Client: Which surface of the target does this minibinder cover?

Consultant: A largely helical patch and its neighbouring loops on a RidA family protein from Sphingomonadaceae. It has a hydrophobic centre with charged residues on either side.

Client: Here is the target: MIKVRPVIAPSDPLPAAASWSPALRIGEELIVSGVHARQANGMMPADAAAQFDAALDKLEALIFAEGGTRDNVVKLTVYLSDIADKDAVNAVRARRFGPIYPCSTLLAVSGFAFPELKVEVDAIVRLDATLNGG

And the 64-residue starting binder: GVKIEGFDFDPKRNRSTYEDENYRIMIVADGDKWILLIKNKEGEVYLFKSKKRKDLEAIAESLR

The two are predicted to dock like this:
């Protein structure tokens, strides 16, 4: 029987009424809920590339808390409010990951929980696998 | 990338890592910037960014 442990996101407090986990640790796997750039005070960068960069900072901090690095990310799903931001967001992914990249789906959606958001990302992490030899 | 005494260096990722009983520390390149991640004994994680790697090295050295 594989034990499941909720993970507390180091970058964001969980609302008291939340009916979801920021992430679950399942053996050596992390399943990570959508992460975005919005801070507790409501502030976030205006542009999609900066929002994605901030979201990836939160993702990396969460993975680091669990003993991993960005090289343990095996799947990303990237959600955009506007597909026109695709190239700017892809440039951030190319900078933060590689040379072997995680699997990635990128798509536009009709909206997010907060209207100022331009990017949200979720992830699957394997702490026992590393894409880049490390 | 310059090797930091006591850190393991991965030249392909331009990444330096250190771990002891009190801390897990990583400094890694990110474009024209550097990222420092620190996890303490209590499980708290801190993230710093700087264009100057030496500023992040100074933070890391203050913990050891």
């Amino acid at each position: 029987m594989i034990k499941v442990r909720p993970v507390i996101a180091p970058s964001d407090p969980l609302p008291a009424a939340a009916s979801w986990s920021p992430a679950l640790r399942i053996g050596e796997e992390l399943i990570v809920s959508g992460v975005h750039a919005r801070q507790a005070n409501g502030m976030m960068p205006a542009d999609a590339a900066a929002q994605f960069d901030a979201a990836l900072d939160k993702l990396e901090a969460l993975i680091f808390a669990e003993g991993g690095t960005r090289d343990n990310v095996v799947k990303l799903t990237v959600y955009l409010s506007d597909i026109a931001d695709k190239d700017a967001v892809n440039a951030v992914r190319a900078r933060r990951f590689g040379p072997i990249y995680p699997c990635s789906t990128l798509l536009a959606v009709s909206g997010f929980a907060f209207p100022e958001l331009k990017v949200e990302v979720d992830a699957i992490v394997r702490l026992d696998a590393t894409l880049n030899g490390g | 990338g310059v090797k930091i005494e006591g850190f393991d260096f991965d030249p392909k990722r331009n990444r330096s890592t250190y771990e002891d009983e009190n801390y897990r520390i990583m400094i890694v390149a990110d474009g024209d910037k550097w990222i420092l991640l620190i996890k303490n004994k209590e499980g708290e994680v801190y993230l710093f960014k700087s264009k100057k790697r030496k500023d992040l090295e100074a933070i890391a050295e203050s913990l050891r």

How do they meet?

Consultant: The binder's strands lie across target Ala61, Phe64 and Ala65, while its basic side chains reach target Asp53, Asp57 and Asp71. All structures and binding changes here are computed predictions, not laboratory measurements.

Client: Taking that as the incumbent, what do the binder swaps R15P, A29V, I38S and K49M do?

Consultant: Arg15 forms a salt bridge with target Asp71, as Lys49 does with target Asp53 and Asp57. Ala29 and Ile38 only graze target Arg70 and Phe64, respectively. Predicted binding is greatly reduced, and the mutant cannot be reliably placed. Lost charge pairs or disrupted strands could be responsible.

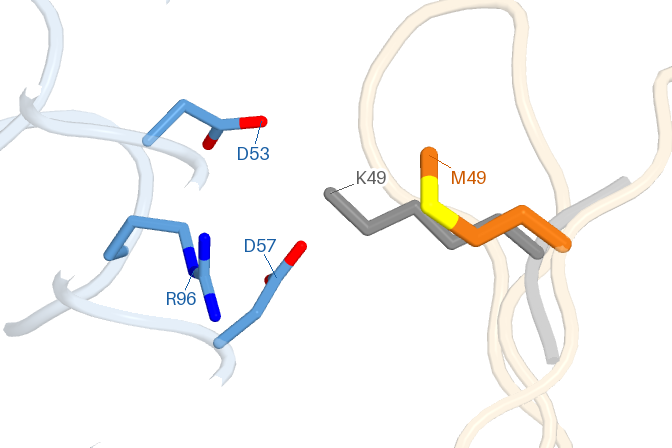
K49M laid onto the incumbent's pose, with the old side chain gray, the new one orange, and target Asp53, Asp57 and Arg96 blue. The close-ups each come from a single predicted structure, whose polar contacts are dashed; some don't hold up in repeat predictions, and the text doesn't count them.

Client: What about R13N, D30N and A60V?

Consultant: Loop residue Arg13 pairs with target Asp71 and bonds to the backbone of target Asp71's spatial neighbour Asn132. Asp30 pairs with target Arg95, and helical Ala60 has no steady contact. This mutant is predicted to impair binding. Asn13 hydrogen-bonds to target Asp71, and Asn30 to target Glu60 and Arg70. Losing arginine's charge and reach may matter, but no swap is isolated.

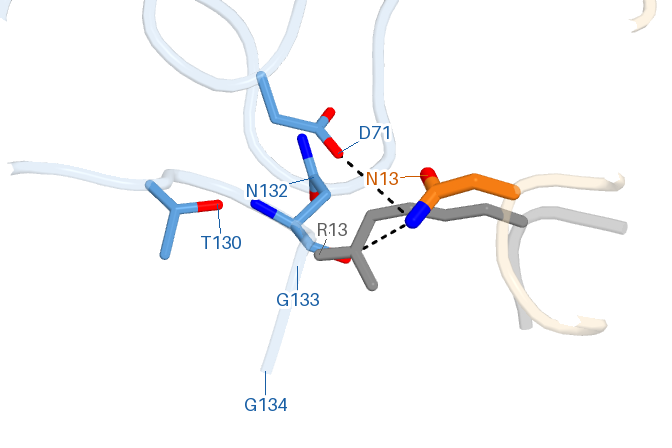
R13N beside target Asp71, Thr130 and Asn132.

Client: And R24Y, V28A and L47K?

Consultant: All sit on strands. Arg24 hydrogen-bonds to the target backbone at Phe64, Gly67 and Gly68, Val28 brushes target Arg70, and Leu47 rests against target Asp57. Predicted binding is sharply reduced, with no dependable complex. Arginine suits the exposed carbonyls at a helix end, a role tyrosine probably cannot fill, though the other swaps may contribute.

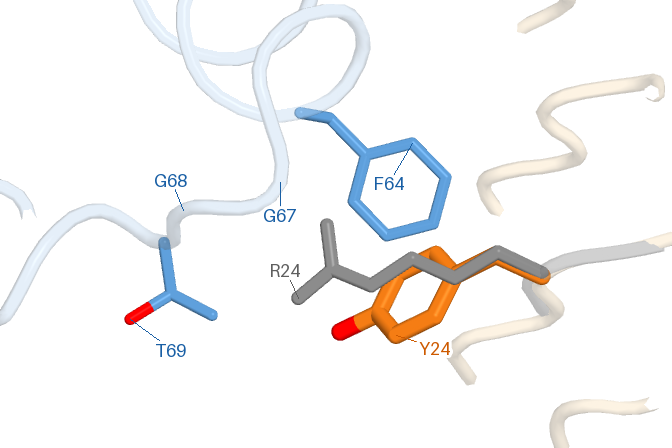
R24Y overlaid on the incumbent's pose, near target Phe64, Gly67 and Gly68.

Client: How do R13Y, L37V, L47H and K49E fare?

Consultant: Leu37, on the fourth strand, covers target Ala61 and Phe64. Arg13 meets target Asp71, while Leu47 and Lys49 meet target Asp57. The set is predicted to impair binding severely, leaving its placement uncertain. Glu49 would face like charges, and valine may cover less of the hydrophobic centre.

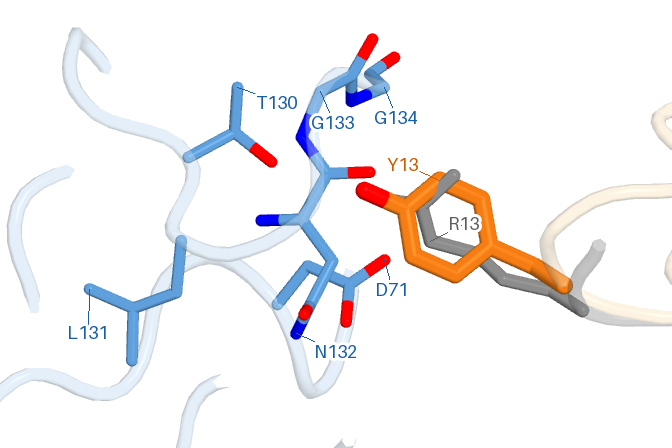
R13Y in the incumbent's pose, with target Asp71, Leu131 and Asn132.

Client: What happens with R13L, R15L, R24L and V45M?

Consultant: The arginines hold target Asp71 and the backbone around target Phe64, while Val45, on the fifth strand, touches target Pro10, Ala61 and Ala65. Predicted binding is far lower, and no trustworthy arrangement emerges. Leucine side chains make neither salt bridges nor hydrogen bonds, which plausibly leaves those polar sites unserved.

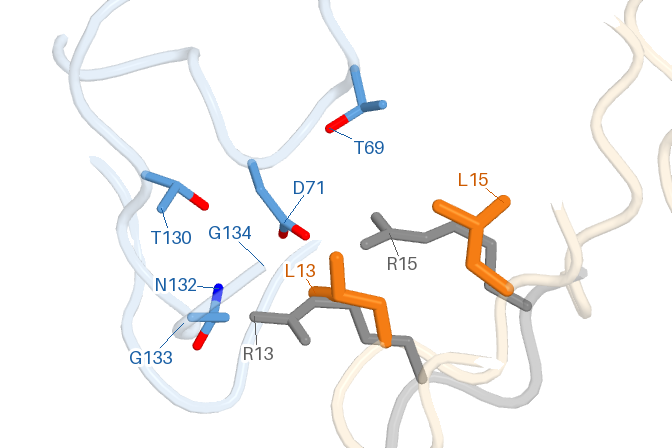
R13L and R15L superimposed on the incumbent's pose, near target Thr69, Asp71 and Asn132.

Client: What about T17R, D30N and L37F?

Consultant: Thr17, on the second strand, has no steady contact. Asp30 pairs with target Arg95 but lies near the like charge of target Asp53, and Leu37 covers target Ala61 and Phe64. Predicted binding is improved, and this mutant becomes the incumbent. Arg17 reaches target Thr69, Asn30 hydrogen-bonds to target Asp53 and Arg96, and Phe37 spans target Glu60, Ala61 and Phe64. Less repulsion and broader packing are likely reasons, though the credit cannot be divided.

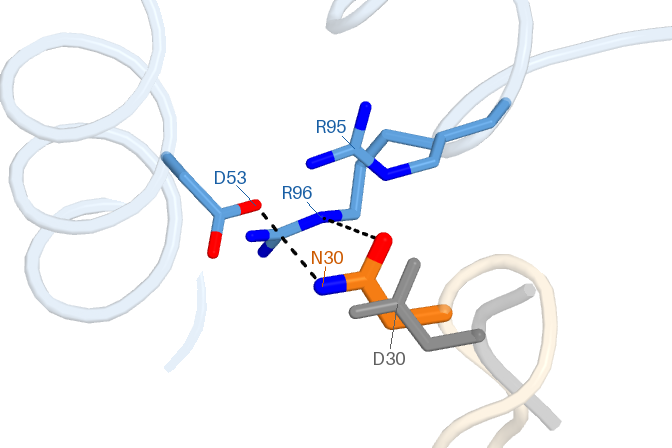
D30N with target Asp53, Arg95 and Arg96.

Client: From there, what do R15K, R24E, F37S and I38F do?

Consultant: Arg15 contacts target Thr69 and Asp71. Arg24 and Phe37 both lie against target Phe64, which Ile38 skims. These swaps are predicted to impair binding greatly, with no reliable docking. Serine removes the ring, and glutamate cannot donate hydrogen bonds to backbone carbonyls, so the central grip probably suffers.

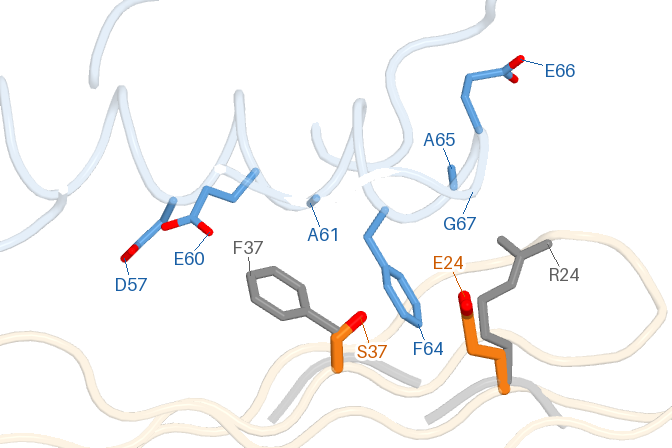
F37S and R24E laid onto the incumbent's pose, facing target Glu60, Ala61, Phe64 and Ala65.

Client: And V2I alone?

Consultant: Val2 sits in a loop without a steady target partner. Predicted binding is essentially unchanged, so the incumbent stays. Ile2 finds no partner either, as one might expect of a conservative swap away from the interface.

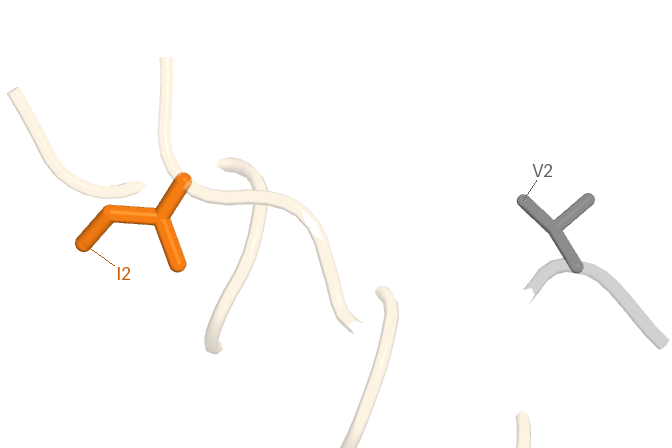
V2I with the old binder laid onto the new pose, and no target residue close enough to draw.

Client: How about R13Y, R24K, N30E and G31D?

Consultant: Arg13 engages target Asp71 and Asn132, Arg24 the target backbone at Phe64 and Ala65, and Asn30 target Asp53 and Arg96. Loop residue Gly31 grazes target Arg95. Predicted binding is heavily reduced, and the new contacts are uncertain. Added acids near target Asp53 may compound the loss of both arginines.

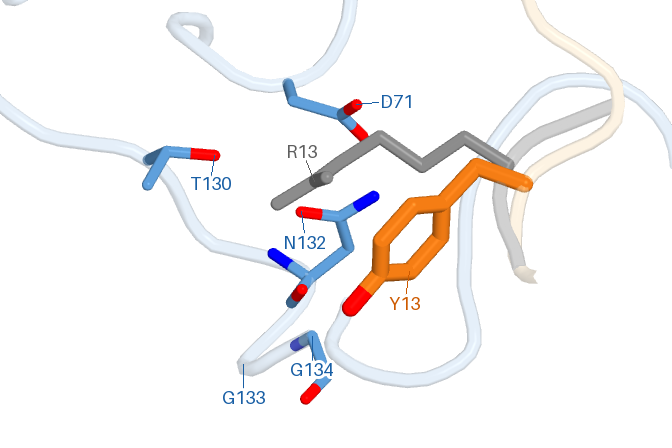
R13Y overlaid on the incumbent's pose, beside target Asp71, Thr130 and Asn132.

Client: What of K12R, R13W, L47K and K49R?

Consultant: Loop residue Lys12 has no steady contact, Arg13 pairs with target Asp71, and Leu47 and Lys49 meet target Asp57. The mutant is predicted to impair binding strongly and has no convincing placement. Extra positive charge near the acidic flank apparently does not offset the other changes, which include removing the Arg13 salt bridge.

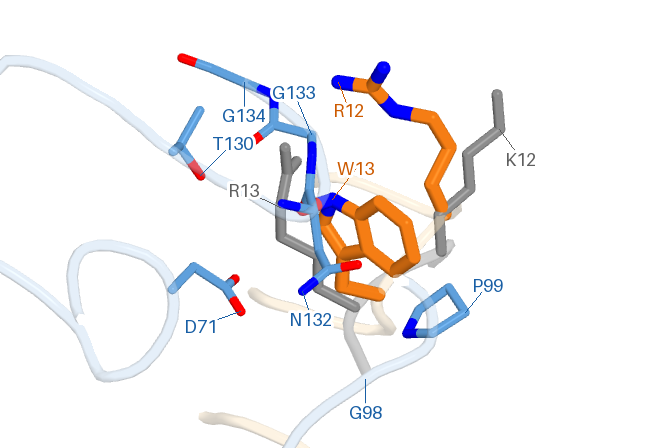
R13W and K12R with target Asp71, Pro99 and Asn132.

Client: What does V28Q do?

Consultant: Val28, on the third strand, now leans on target Arg70. Predicted binding is about the same, and the swap is not kept. Gln28 only brushes that arginine. Binder Lys49 gains a salt bridge with target Asp53 while Asn30 trades that aspartate for target Arg70, so the shifts may cancel.

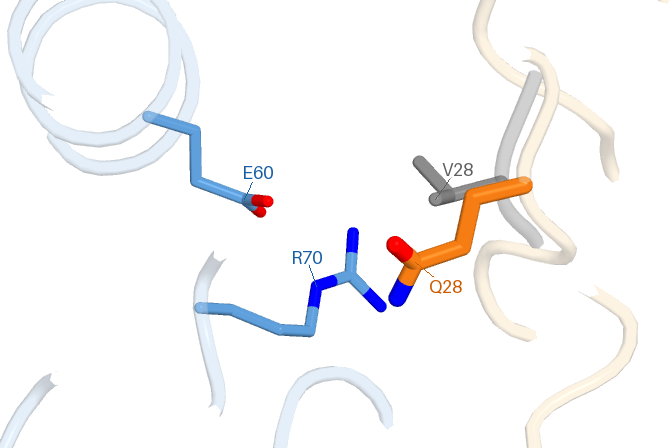
V28Q beside target Glu60 and Arg70.

Client: And R17P?

Consultant: Arg17 lies against target Thr69. The swap is predicted to impair binding. Pro17 still touches that threonine, but binder Arg13 loses target Asp71 and Asn132. Proline may distort the strand and displace the nearby loop.

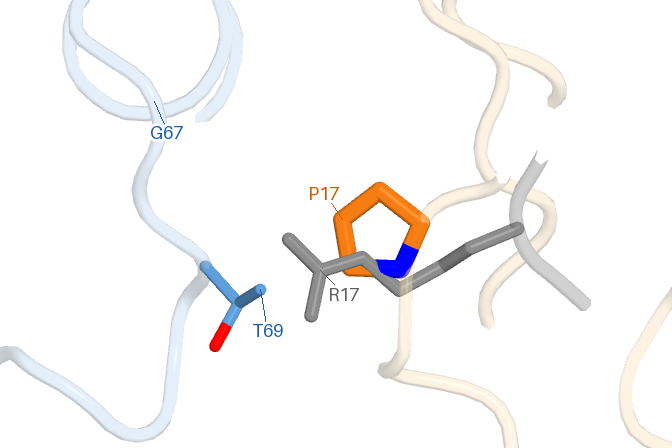
R17P near target Gly67 and Thr69.

Client: What about F37I?

Consultant: Phe37 spreads over target Glu60, Ala61 and Phe64. Predicted binding is greatly reduced. Ile37 keeps target Glu60 and Phe64 but loses Ala61, and binder Arg24 loses its bond to target Ala65. This single swap shows that the position matters, probably because a broad ring covers the helix better than a shorter, branched side chain.

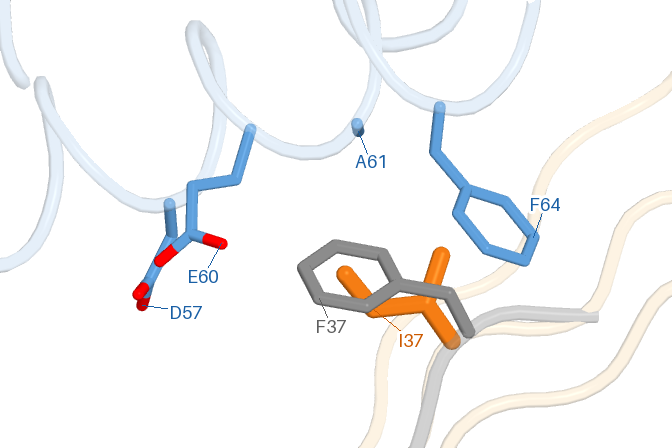
F37I against target Asp57, Glu60, Ala61 and Phe64.

Client: How do A29P, G31P and L47M fare?

Consultant: The Ala29 backbone hydrogen-bonds to target Arg70, Gly31 skims target Arg95, and Leu47 touches target Asp57. Predicted binding is effectively unchanged, and the incumbent stands. The new residues keep those partners, with Pro31 in fuller contact. Binder Lys33 gains salt bridges to target Asp53 and Asp57, but Asn30 loses its bond to the former, so gains and losses may balance.

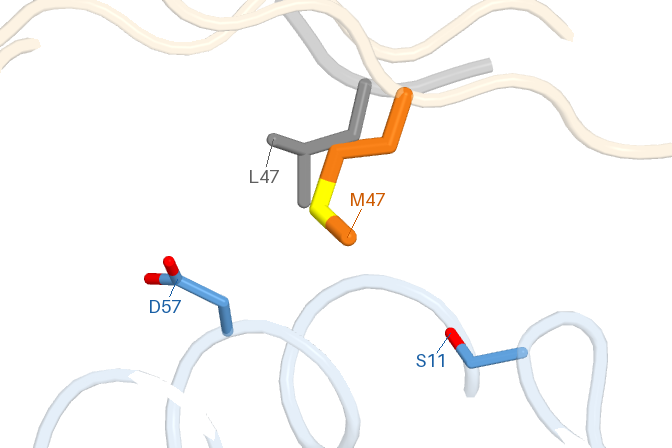
L47M with target Ser11 and Asp57.

Client: And I38K by itself?

Consultant: Ile38, on the fourth strand, has only glancing contact with target Phe64. The swap is predicted to impair binding severely, and no credible complex results. Target contacts do not explain this. Since strand side chains alternate faces, Ile38 probably points into the binder's core, where a charge would be costly.

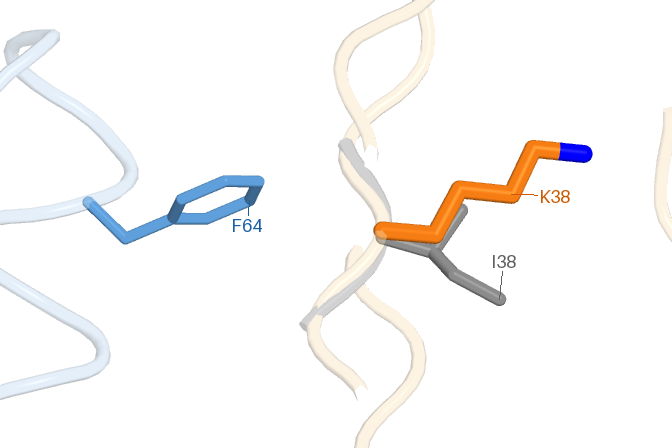
I38K laid onto the incumbent's pose, with target Phe64.

Client: What about E21G, V28Q, E44Q and A58K?

Consultant: Val28 rests on target Arg70, whereas Glu21 in a loop, Glu44 on a strand and Ala58 in the helix have no steady contacts. This mutant is predicted to improve binding and becomes the incumbent. Gln28 stays against that arginine, and the others remain uninvolved. Binder Asn30 switches from target Asp53 to Arg70, and Lys49 picks up the aspartate. V28Q alone gives those shifts without benefit, so the contacts leave the gain unexplained. A less negative binder may suit this acidic patch.

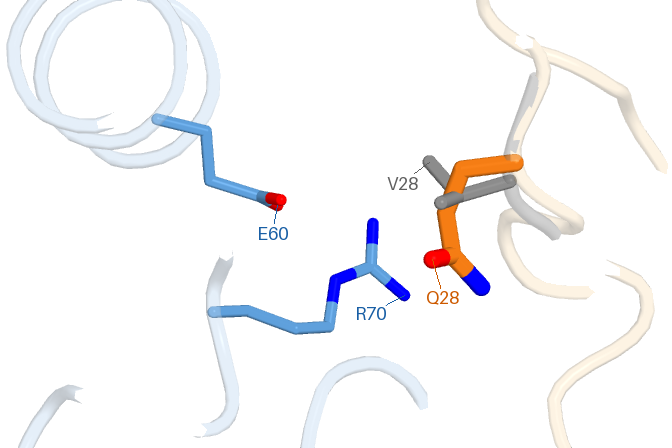
V28Q with target Glu60 and Arg70.

Client: What does A29P do on that background?

Consultant: Ala29, on the third strand, bonds through its backbone to target Arg70. Predicted binding is improved, and the swap is carried forward. Pro29 keeps that bond, while binder Arg13 settles against target Asp71 and bonds to the backbone of target Leu131. Proline may steady a useful backbone shape. That seems to depend on context, since the earlier mutant combining it with G31P and L47M shows no gain.

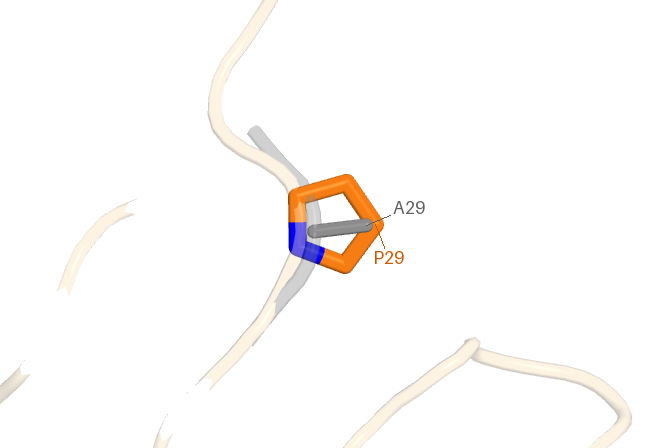
A29P, with no target residue near enough to draw.

Client: Which design is best overall?

Consultant: The one carrying T17R, E21G, V28Q, A29P, D30N, L37F, E44Q and A58K. Its predicted binding is greatly improved over the start, and its interface is modelled with confidence.

Its sequence is: GVKIEGFDFDPKRNRSRYEDGNYRIMIQPNGDKWILFIKNKEGQVYLFKSKKRKDLEKIAESLR

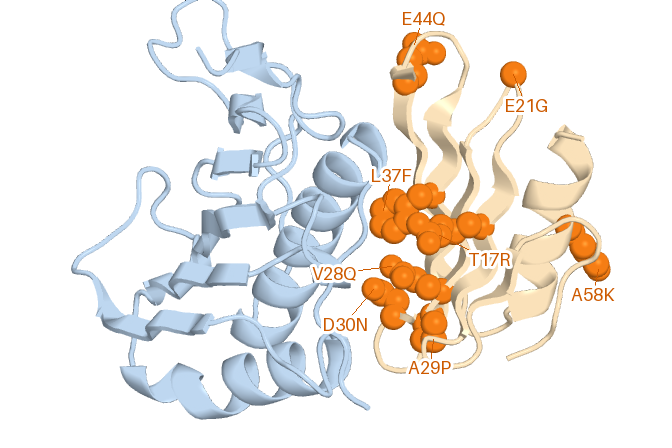
The whole final complex, with the target pale blue, the binder pale orange, and side chains that differ from the start as orange spheres.

Client: So what does this target want from a binder?

Consultant: The predictions favor hydrophobic cover over target Ala61, Phe64 and Ala65. Aromatic binder Phe37 has the clearest support, with Met26 and Val45 alongside. They also favor basic residues around that centre: Arg13 and Arg15 for target Asp71, Arg24 for the backbone at the target helix's end, and Lys49 for target Asp53 and Asp57. Those residues are only ever swapped in groups, so their individual worth is inferred. Neutral, polar Gln28 and Asn30 appear to suit the mixed charges around target Glu60, Arg70 and Arg96, with Pro29 helping between them.

The predictions argue against shrinking binder Phe37, putting a charge at Ile38 or placing proline in the second strand. Less directly, they disfavor removing the interface arginines or pointing acids at the target's aspartates.